Here was the target, a DUF5640 domain-containing protein from Sphingobacterium cellulitidis: MLAIEKRVKLLTKKLVIATIAVLSFTSCSEEEPIVKSEYIVGRWVLADGKSVPALNLHENNTYEFEISSNADKNVKGNYTYSKYVLTLKNLFDIVYVVTFKNDNEIVLDEISNTAAPDVLHLVRD

And here was the starting binder, a nanobody, numbered sequentially along its chain: QVQLVESGGGLVQAEGSLRLSCLVSGDIFFIYSMGWYRQAPGKQREFVARITRDGTIDYADSVRGRFTISKDNSKKTLYLQMGSLQPEDTAVYYCRLKIFIVYWGQGTQVTVSS

Predicted complex (target, then binder):
Amino acid sequence: MLAIEKRVKLLTKKLVIATIAVLSFTSCSEEEPIVKSEYIVGRWVLADGKSVPALNLHENNTYEFEISSNADKNVKGNYTYSKYVLTLKNLFDIVYVVTFKNDNEIVLDEISNTAAPDVLHLVRD
Amino acid sequence: QVQLVESGGGLVQAEGSLRLSCLVSGDIFFIYSMGWYRQAPGKQREFVARITRDGTIDYADSVRGRFTISKDNSKKTLYLQMGSLQPEDTAVYYCRLKIFIVYWGQGTQVTVSS
């Protein structure tokens, strides 16, 4: 079965569509004063009701992973985010295309690993 | 201090079997996915098998039906049962762990003689 190849082609298509569709997503949102729509900064957890692991994305373009109950073991690094492409910098950089289902739910489609990309469903905590 | 240690590689005759293990050390509440990749001499590292948090399992077409991925959460160990091995399965096999970033093991050599 070619599911992985189809997923890579879909992610490539999504990258192009994400660039083009930025205006479409913003035009489909209801306009409210001072509302931050499609905002990546925040604490994101998996959509399974657990509070860890957590991905913290800060306004100063740093991230922090909460991977255990011990905050001293949190993994820290820098990220970039532009036009729905999120890059988490580490020994091995990981690149995601971000899809906002709404302001509090995102899907991360991994594009830095074309062989077997992962899909993560996150909710804002 | 997350570490992945692969074991179980070795030399085996064609049509033989091996079981690889990947021990995860470190204090981790959650692993989004774990998998096996392999790299033969002169080739790019390629996907073999993956298991995700929700239990979804994916295999590369070249190993489907011959290899079985599984995990034991109590032992924090990922397994790859490899059957019907062929010389083209010869490679260094790597364990991969993903939450939001990726961890790799050091690899274990599998050599299948004809």

The site lay largely on the target's strands, where Leu55, Tyr63, Phe65, Val75, Leu88, Leu120 and Leu122 formed a hydrophobic surface. The target's Glu110, Asp118 and Lys73 added charge, and its Ala115 to Pro117 formed part of a loop. Every structure and outcome here was computed, and none was measured. Each mutant was made from the best design so far, which I'll call the template, and compared with it.

We began in CDR1, where the predicted effect of Tyr32Gln was much weaker binding. The tyrosine had rested against target Asp118, Val119 and Leu120 and hydrogen-bonded to the Val119 backbone. With glutamine, no reliable pose emerged, perhaps because a flexible amide could not replace the ring.

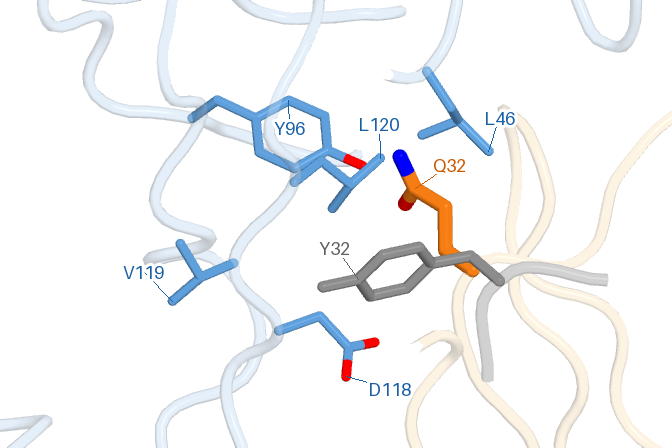
Tyr32Gln laid onto the earlier pose, with the old side chain gray, the new one orange, and target residues including Asp118, Val119 and Leu120 blue. Here and below, any dashes link polar atoms that lie close in one sampled model; the description keeps to bonds found in a majority of the models.

The Ile28Leu mutant was predicted to bind better. Isoleucine had only grazed target Ile67, whereas leucine, branching farther from the backbone, settled against it. Other contacts shifted too, including the binder's Phe30 leaving target Leu46 and Pro53, so the cause may not have been local. This became the template.

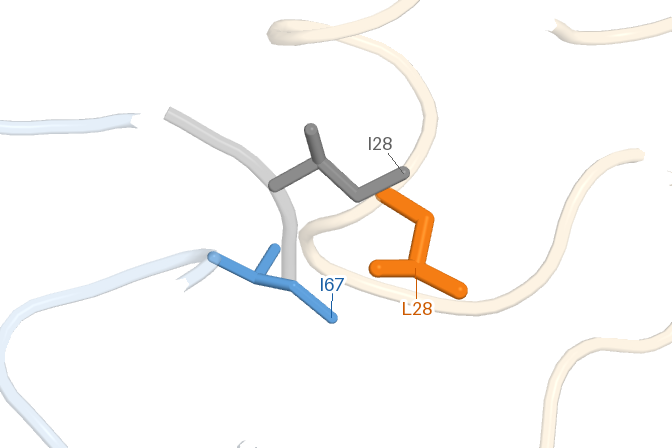
Ile28Leu beside target Ile67.

With Lys98Val, in CDR3, the modelled binder engaged the target more readily. Lysine had formed salt bridges with target Glu110 and Asp118 and a hydrogen bond to target Tyr96; valine merely brushed the target's Ile94, Tyr96 and Asp118. Possibly those bonds had not repaid the cost of burying a charge. Valine was carried forward.

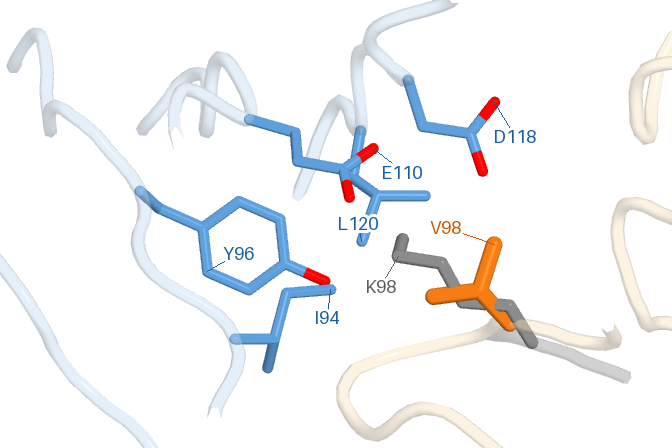
Lys98Val among target Ile94, Tyr96, Glu110 and Asp118.

For Phe30Ser, predicted binding was higher. Neither residue kept a steady hold on the target, and the binder's Arg50 lost its salt bridge to target Asp118, so the contacts did not explain the gain. Serine joined the template.

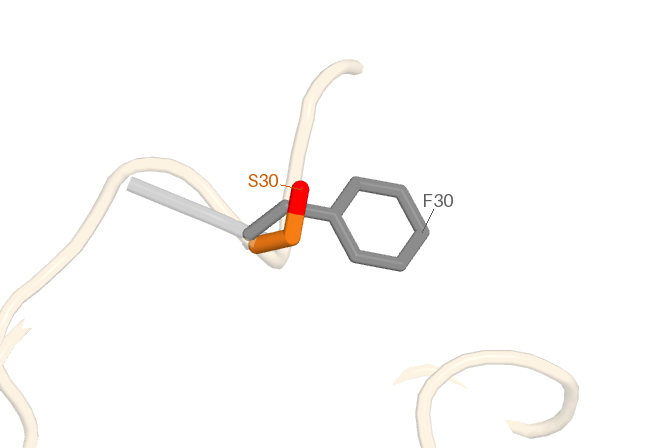
Phe30Ser, with no target residue close enough to draw.

Next came Ser33Phe, a computed step back from the template. Serine had lightly touched target Asp118, while phenylalanine leaned on target Leu120. Despite that new packing, a bulky, nonpolar ring was probably a poor neighbor for the carboxylate.

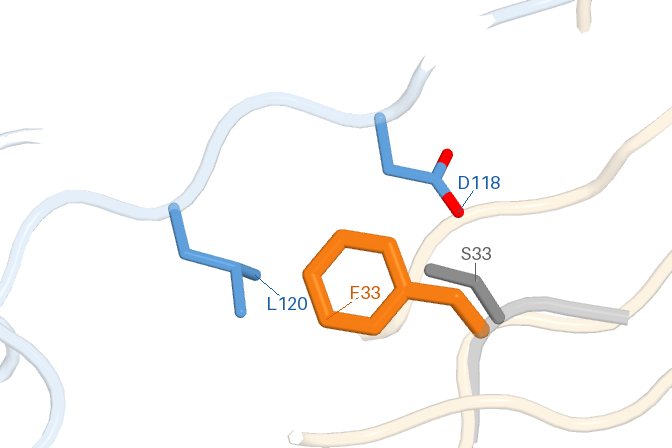
Ser33Phe with target Asp118 and Leu120.

In CDR2, Asp58Glu was expected to leave binding neither stronger nor weaker. Neither acid made lasting contact with the target, and the template kept its aspartate.

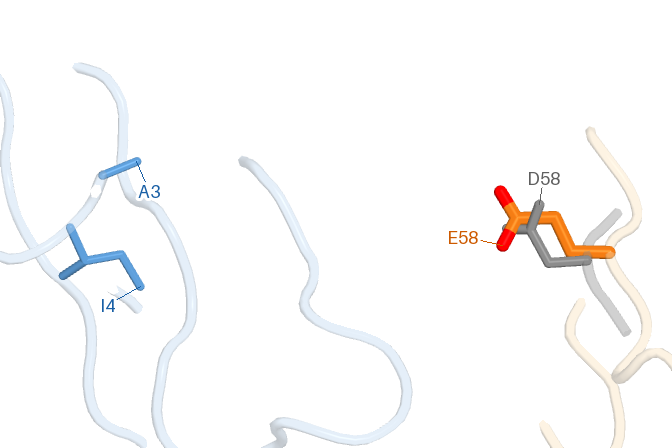
Asp58Glu near target Ala3 and Ile4.

The mutant combining Leu28Ile and Arg50Ile was predicted to bind worse. Residue 28 moved from target Ile67 to Ser68. Arginine had hydrogen-bonded to the backbone of target Ala116 and Pro117, whereas isoleucine could only pack against Ala116. Losing those bonds was a plausible cause, though this pair alone could not separate the substitutions.

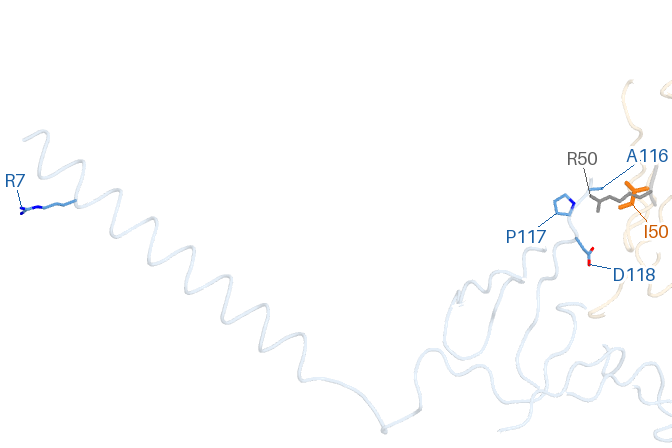
Arg50Ile with target Ala116, Pro117 and Asp118.

With Phe100Pro, the modelled binder engaged far less readily. Phenylalanine had nestled among target Pro53, Ala54, Leu55, Phe65, Leu120 and Leu122. Proline kept the backbone hydrogen bond to target Tyr96 and touched Phe65 and Leu120, but missed the rest. Its small ring presumably left this hydrophobic pocket underfilled.

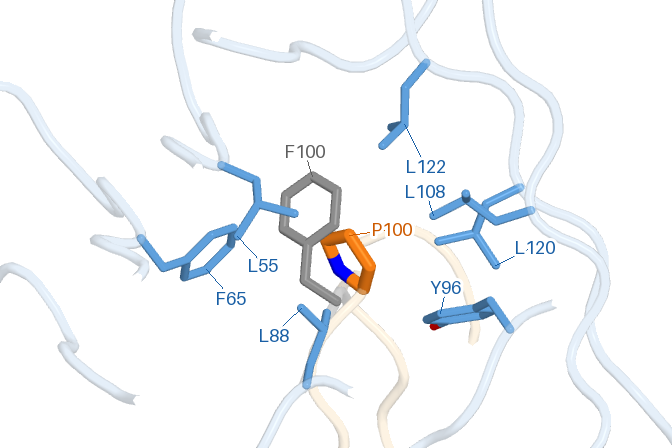
Phe100Pro with target Leu55, Phe65, Tyr96, Leu120 and Leu122.

For Ser33Ala, computed binding was lower. The light contact with target Asp118 disappeared, as did packing between the binder's Tyr37 and target Asn113. Since both a larger and a smaller nonpolar residue fared worse here, serine's hydroxyl probably mattered.

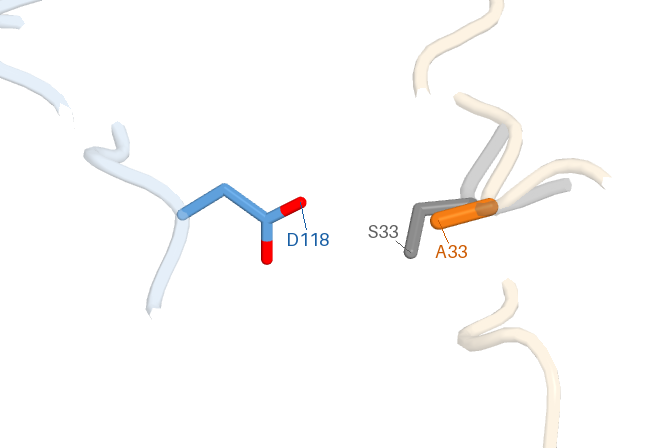
Ser33Ala beside target Asp118.

Asp27Gln together with Tyr32Phe brought no predicted change from the template. Residue 27 traded its salt bridge with target Lys73 for packing on Ser68. Residue 32, by now only skimming target Ile67, did the same as phenylalanine. The salt bridge and the tyrosine hydroxyl both seemed dispensable, and neither substitution was kept.

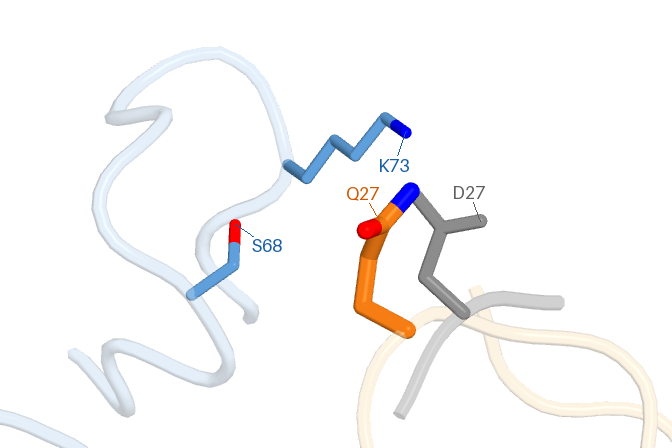
Asp27Gln with target Ser68 and Lys73.

The predicted effect of pairing Ile99Leu with Ile101Leu was stronger binding. Residue 99 kept target Phe65 and exchanged Leu46 for Pro53 and Leu120. Residue 101 stayed against target Tyr63, Phe65, Val75 and Leu88, while the binder's Gln1 gained contact with Val75. Leucine's shape may have suited this hydrophobic surface better, and both substitutions entered the template.

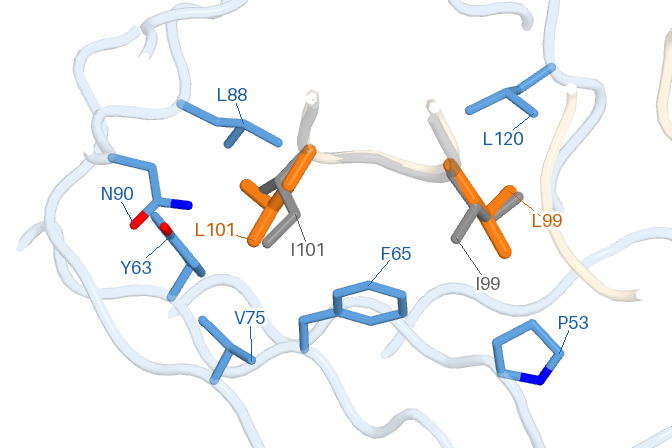
Ile99Leu and Ile101Leu with target Pro53, Tyr63, Phe65, Val75, Leu88 and Leu120.

The Asp27Glu mutant was expected to bind about as well as this template. Although it kept the negative charge, glutamate lay against target Ile67 instead of pairing with Lys73. Aspartate stayed.

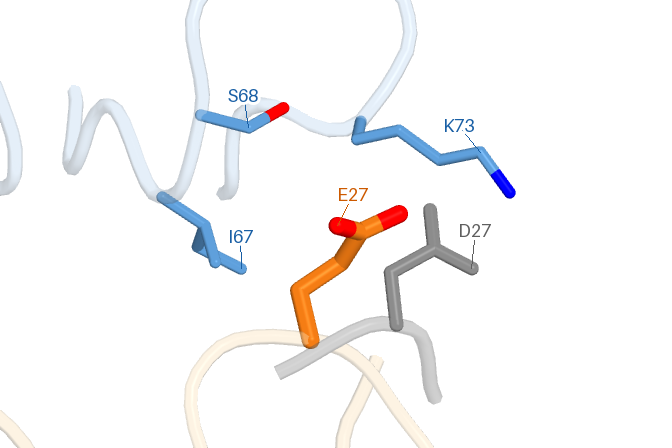
Asp27Glu with target Ile67, Ser68 and Lys73.

With Asp27Tyr, the modelled binder engaged as before. The ring rested on target Ile67 and Lys73 in place of the salt bridge. Position 27 apparently accepted quite different chemistries, and the template was unchanged.

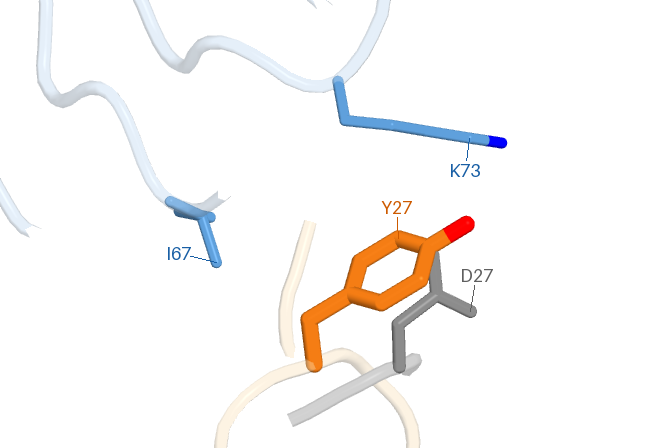
Asp27Tyr with target Ile67 and Lys73.

For Tyr103Leu, predicted binding was much lower. Tyrosine had only brushed target Phe65, Val75 and Asn90; leucine made no steady contact, and the binder's Gln1 left Val75. Such light contacts hardly explained so large a drop, and the ring may also have supported the shape of CDR3.

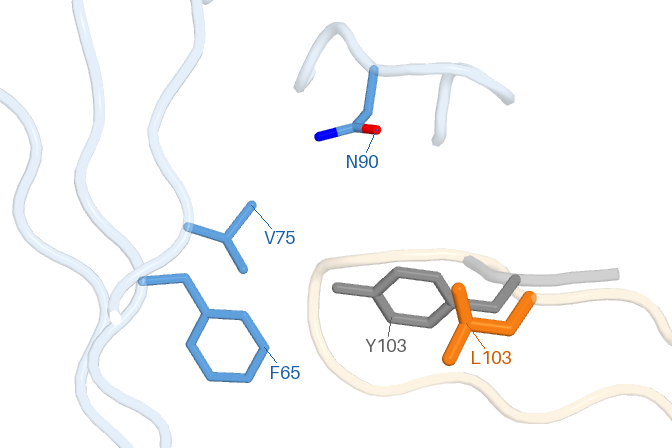
Tyr103Leu with target Phe65, Val75 and Asn90.

Then came Leu101Ile, a reversion and a computed regression from the template. Isoleucine kept target Tyr63, Phe65 and Val75 but touched Asn90 instead of Leu88, and the binder's Phe100 shifted from target Pro53 toward Leu88. This suggested that leucine at 101 had contributed to the earlier paired gain.

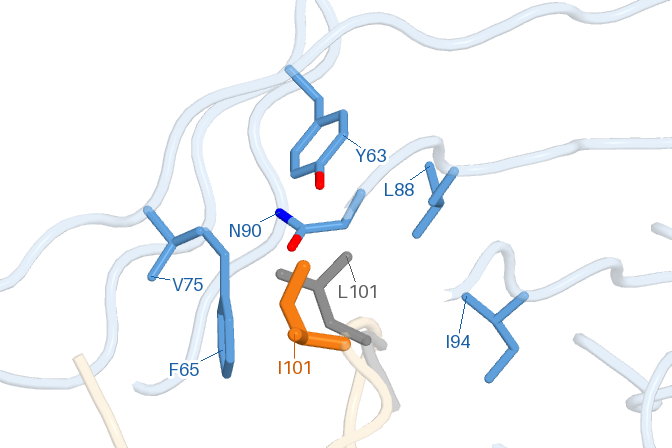
Leu101Ile with target Tyr63, Phe65, Val75, Leu88 and Asn90.

Leu101Ala was likewise expected to weaken binding. Of leucine's partners on the target, alanine reached only Phe65, and the binder's Phe100 shifted in the same way. The position seemed to need both leucine's bulk and its branching pattern.

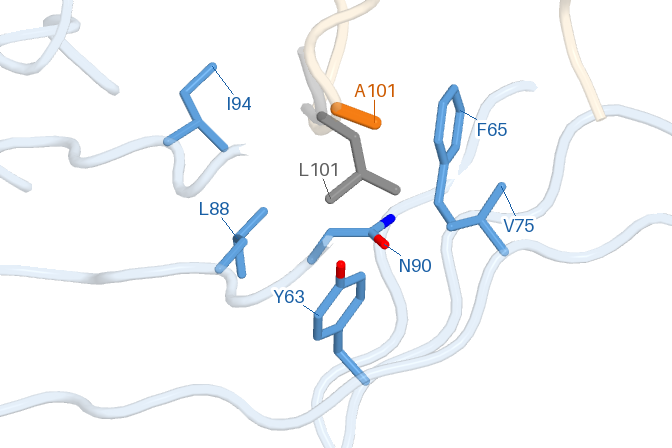
Leu101Ala with target Tyr63, Phe65, Val75 and Leu88.

The Tyr32Leu mutant was predicted to bind worse. Tyrosine's faint contact, now with target Phe65, vanished, as did the binder's Gln1 contact with target Val75 and its Asp27 salt bridge. With phenylalanine tolerated in a pair, but glutamine and leucine disfavored, an aromatic ring seemed to matter, perhaps for positioning CDR1.

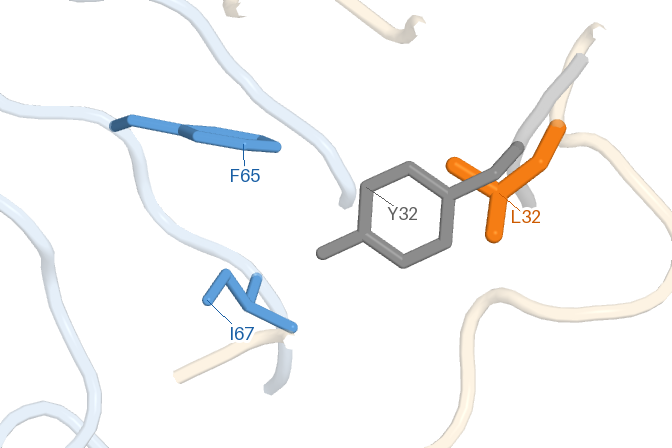
Tyr32Leu with target Phe65 and Ile67.

With Leu28Ile alone, the modelled binder engaged as before, and either isomer packed against target Ile67. Leucine stayed, though its early advantage was not evident in this template. That pointed to Arg50Ile as the likelier cause of the earlier paired loss.

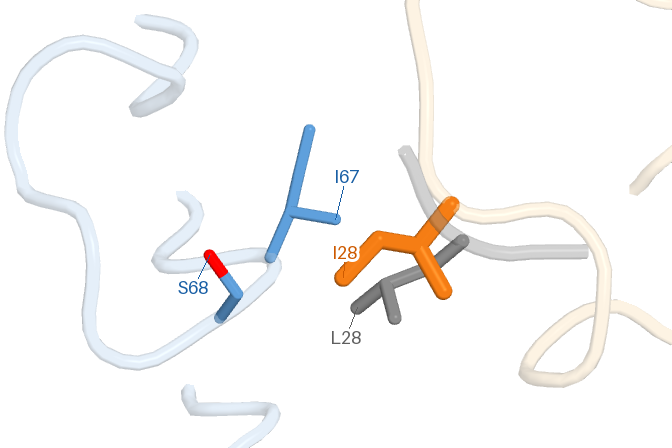
Leu28Ile with target Ile67 and Ser68.

The best design therefore carried Ile28Leu, Phe30Ser, Lys98Val, Ile99Leu and Ile101Leu. It was predicted to bind far better than the start, with a confidently modelled interface.

Here was its sequence: QVQLVESGGGLVQAEGSLRLSCLVSGDLFSIYSMGWYRQAPGKQREFVARITRDGTIDYADSVRGRFTISKDNSKKTLYLQMGSLQPEDTAVYYCRLVLFLVYWGQGTQVTVSS

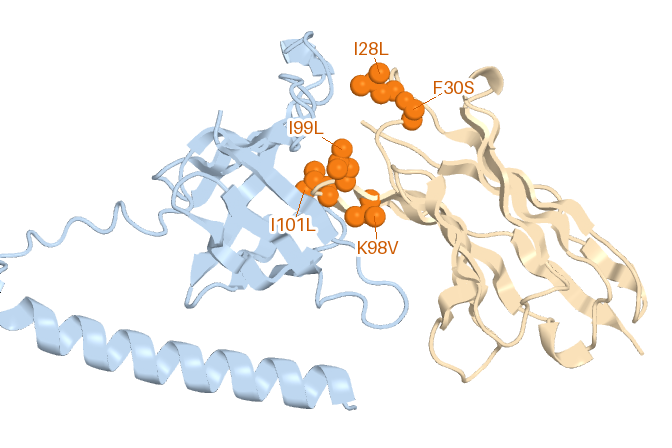
The final complex, with the target pale blue, the binder pale orange, and side chains that differ from the start as orange spheres.

So what did this target want? The predictions favored a hydrophobic CDR3 above all: Phe100 filling the pocket around target Leu55, Phe65, Leu120 and Leu122, and Leu101 against target Tyr63, Val75 and Leu88. Beside them sat Leu99, never tested alone, and valine in preference to lysine at 98.

Around that core, they favored aromatic rings at binder positions 32 and 103, a small hydroxyl at 33 facing target Asp118, and probably arginine at 50 to bond with the target's loop backbone. Serine beat phenylalanine at 30, while positions 27 and 58, and eventually 28, tolerated the alternatives tried. The modelled changes to avoid were shrinking 100 or 101, branching 101 close to the backbone, removing the rings at 32 or 103, and making 33 nonpolar.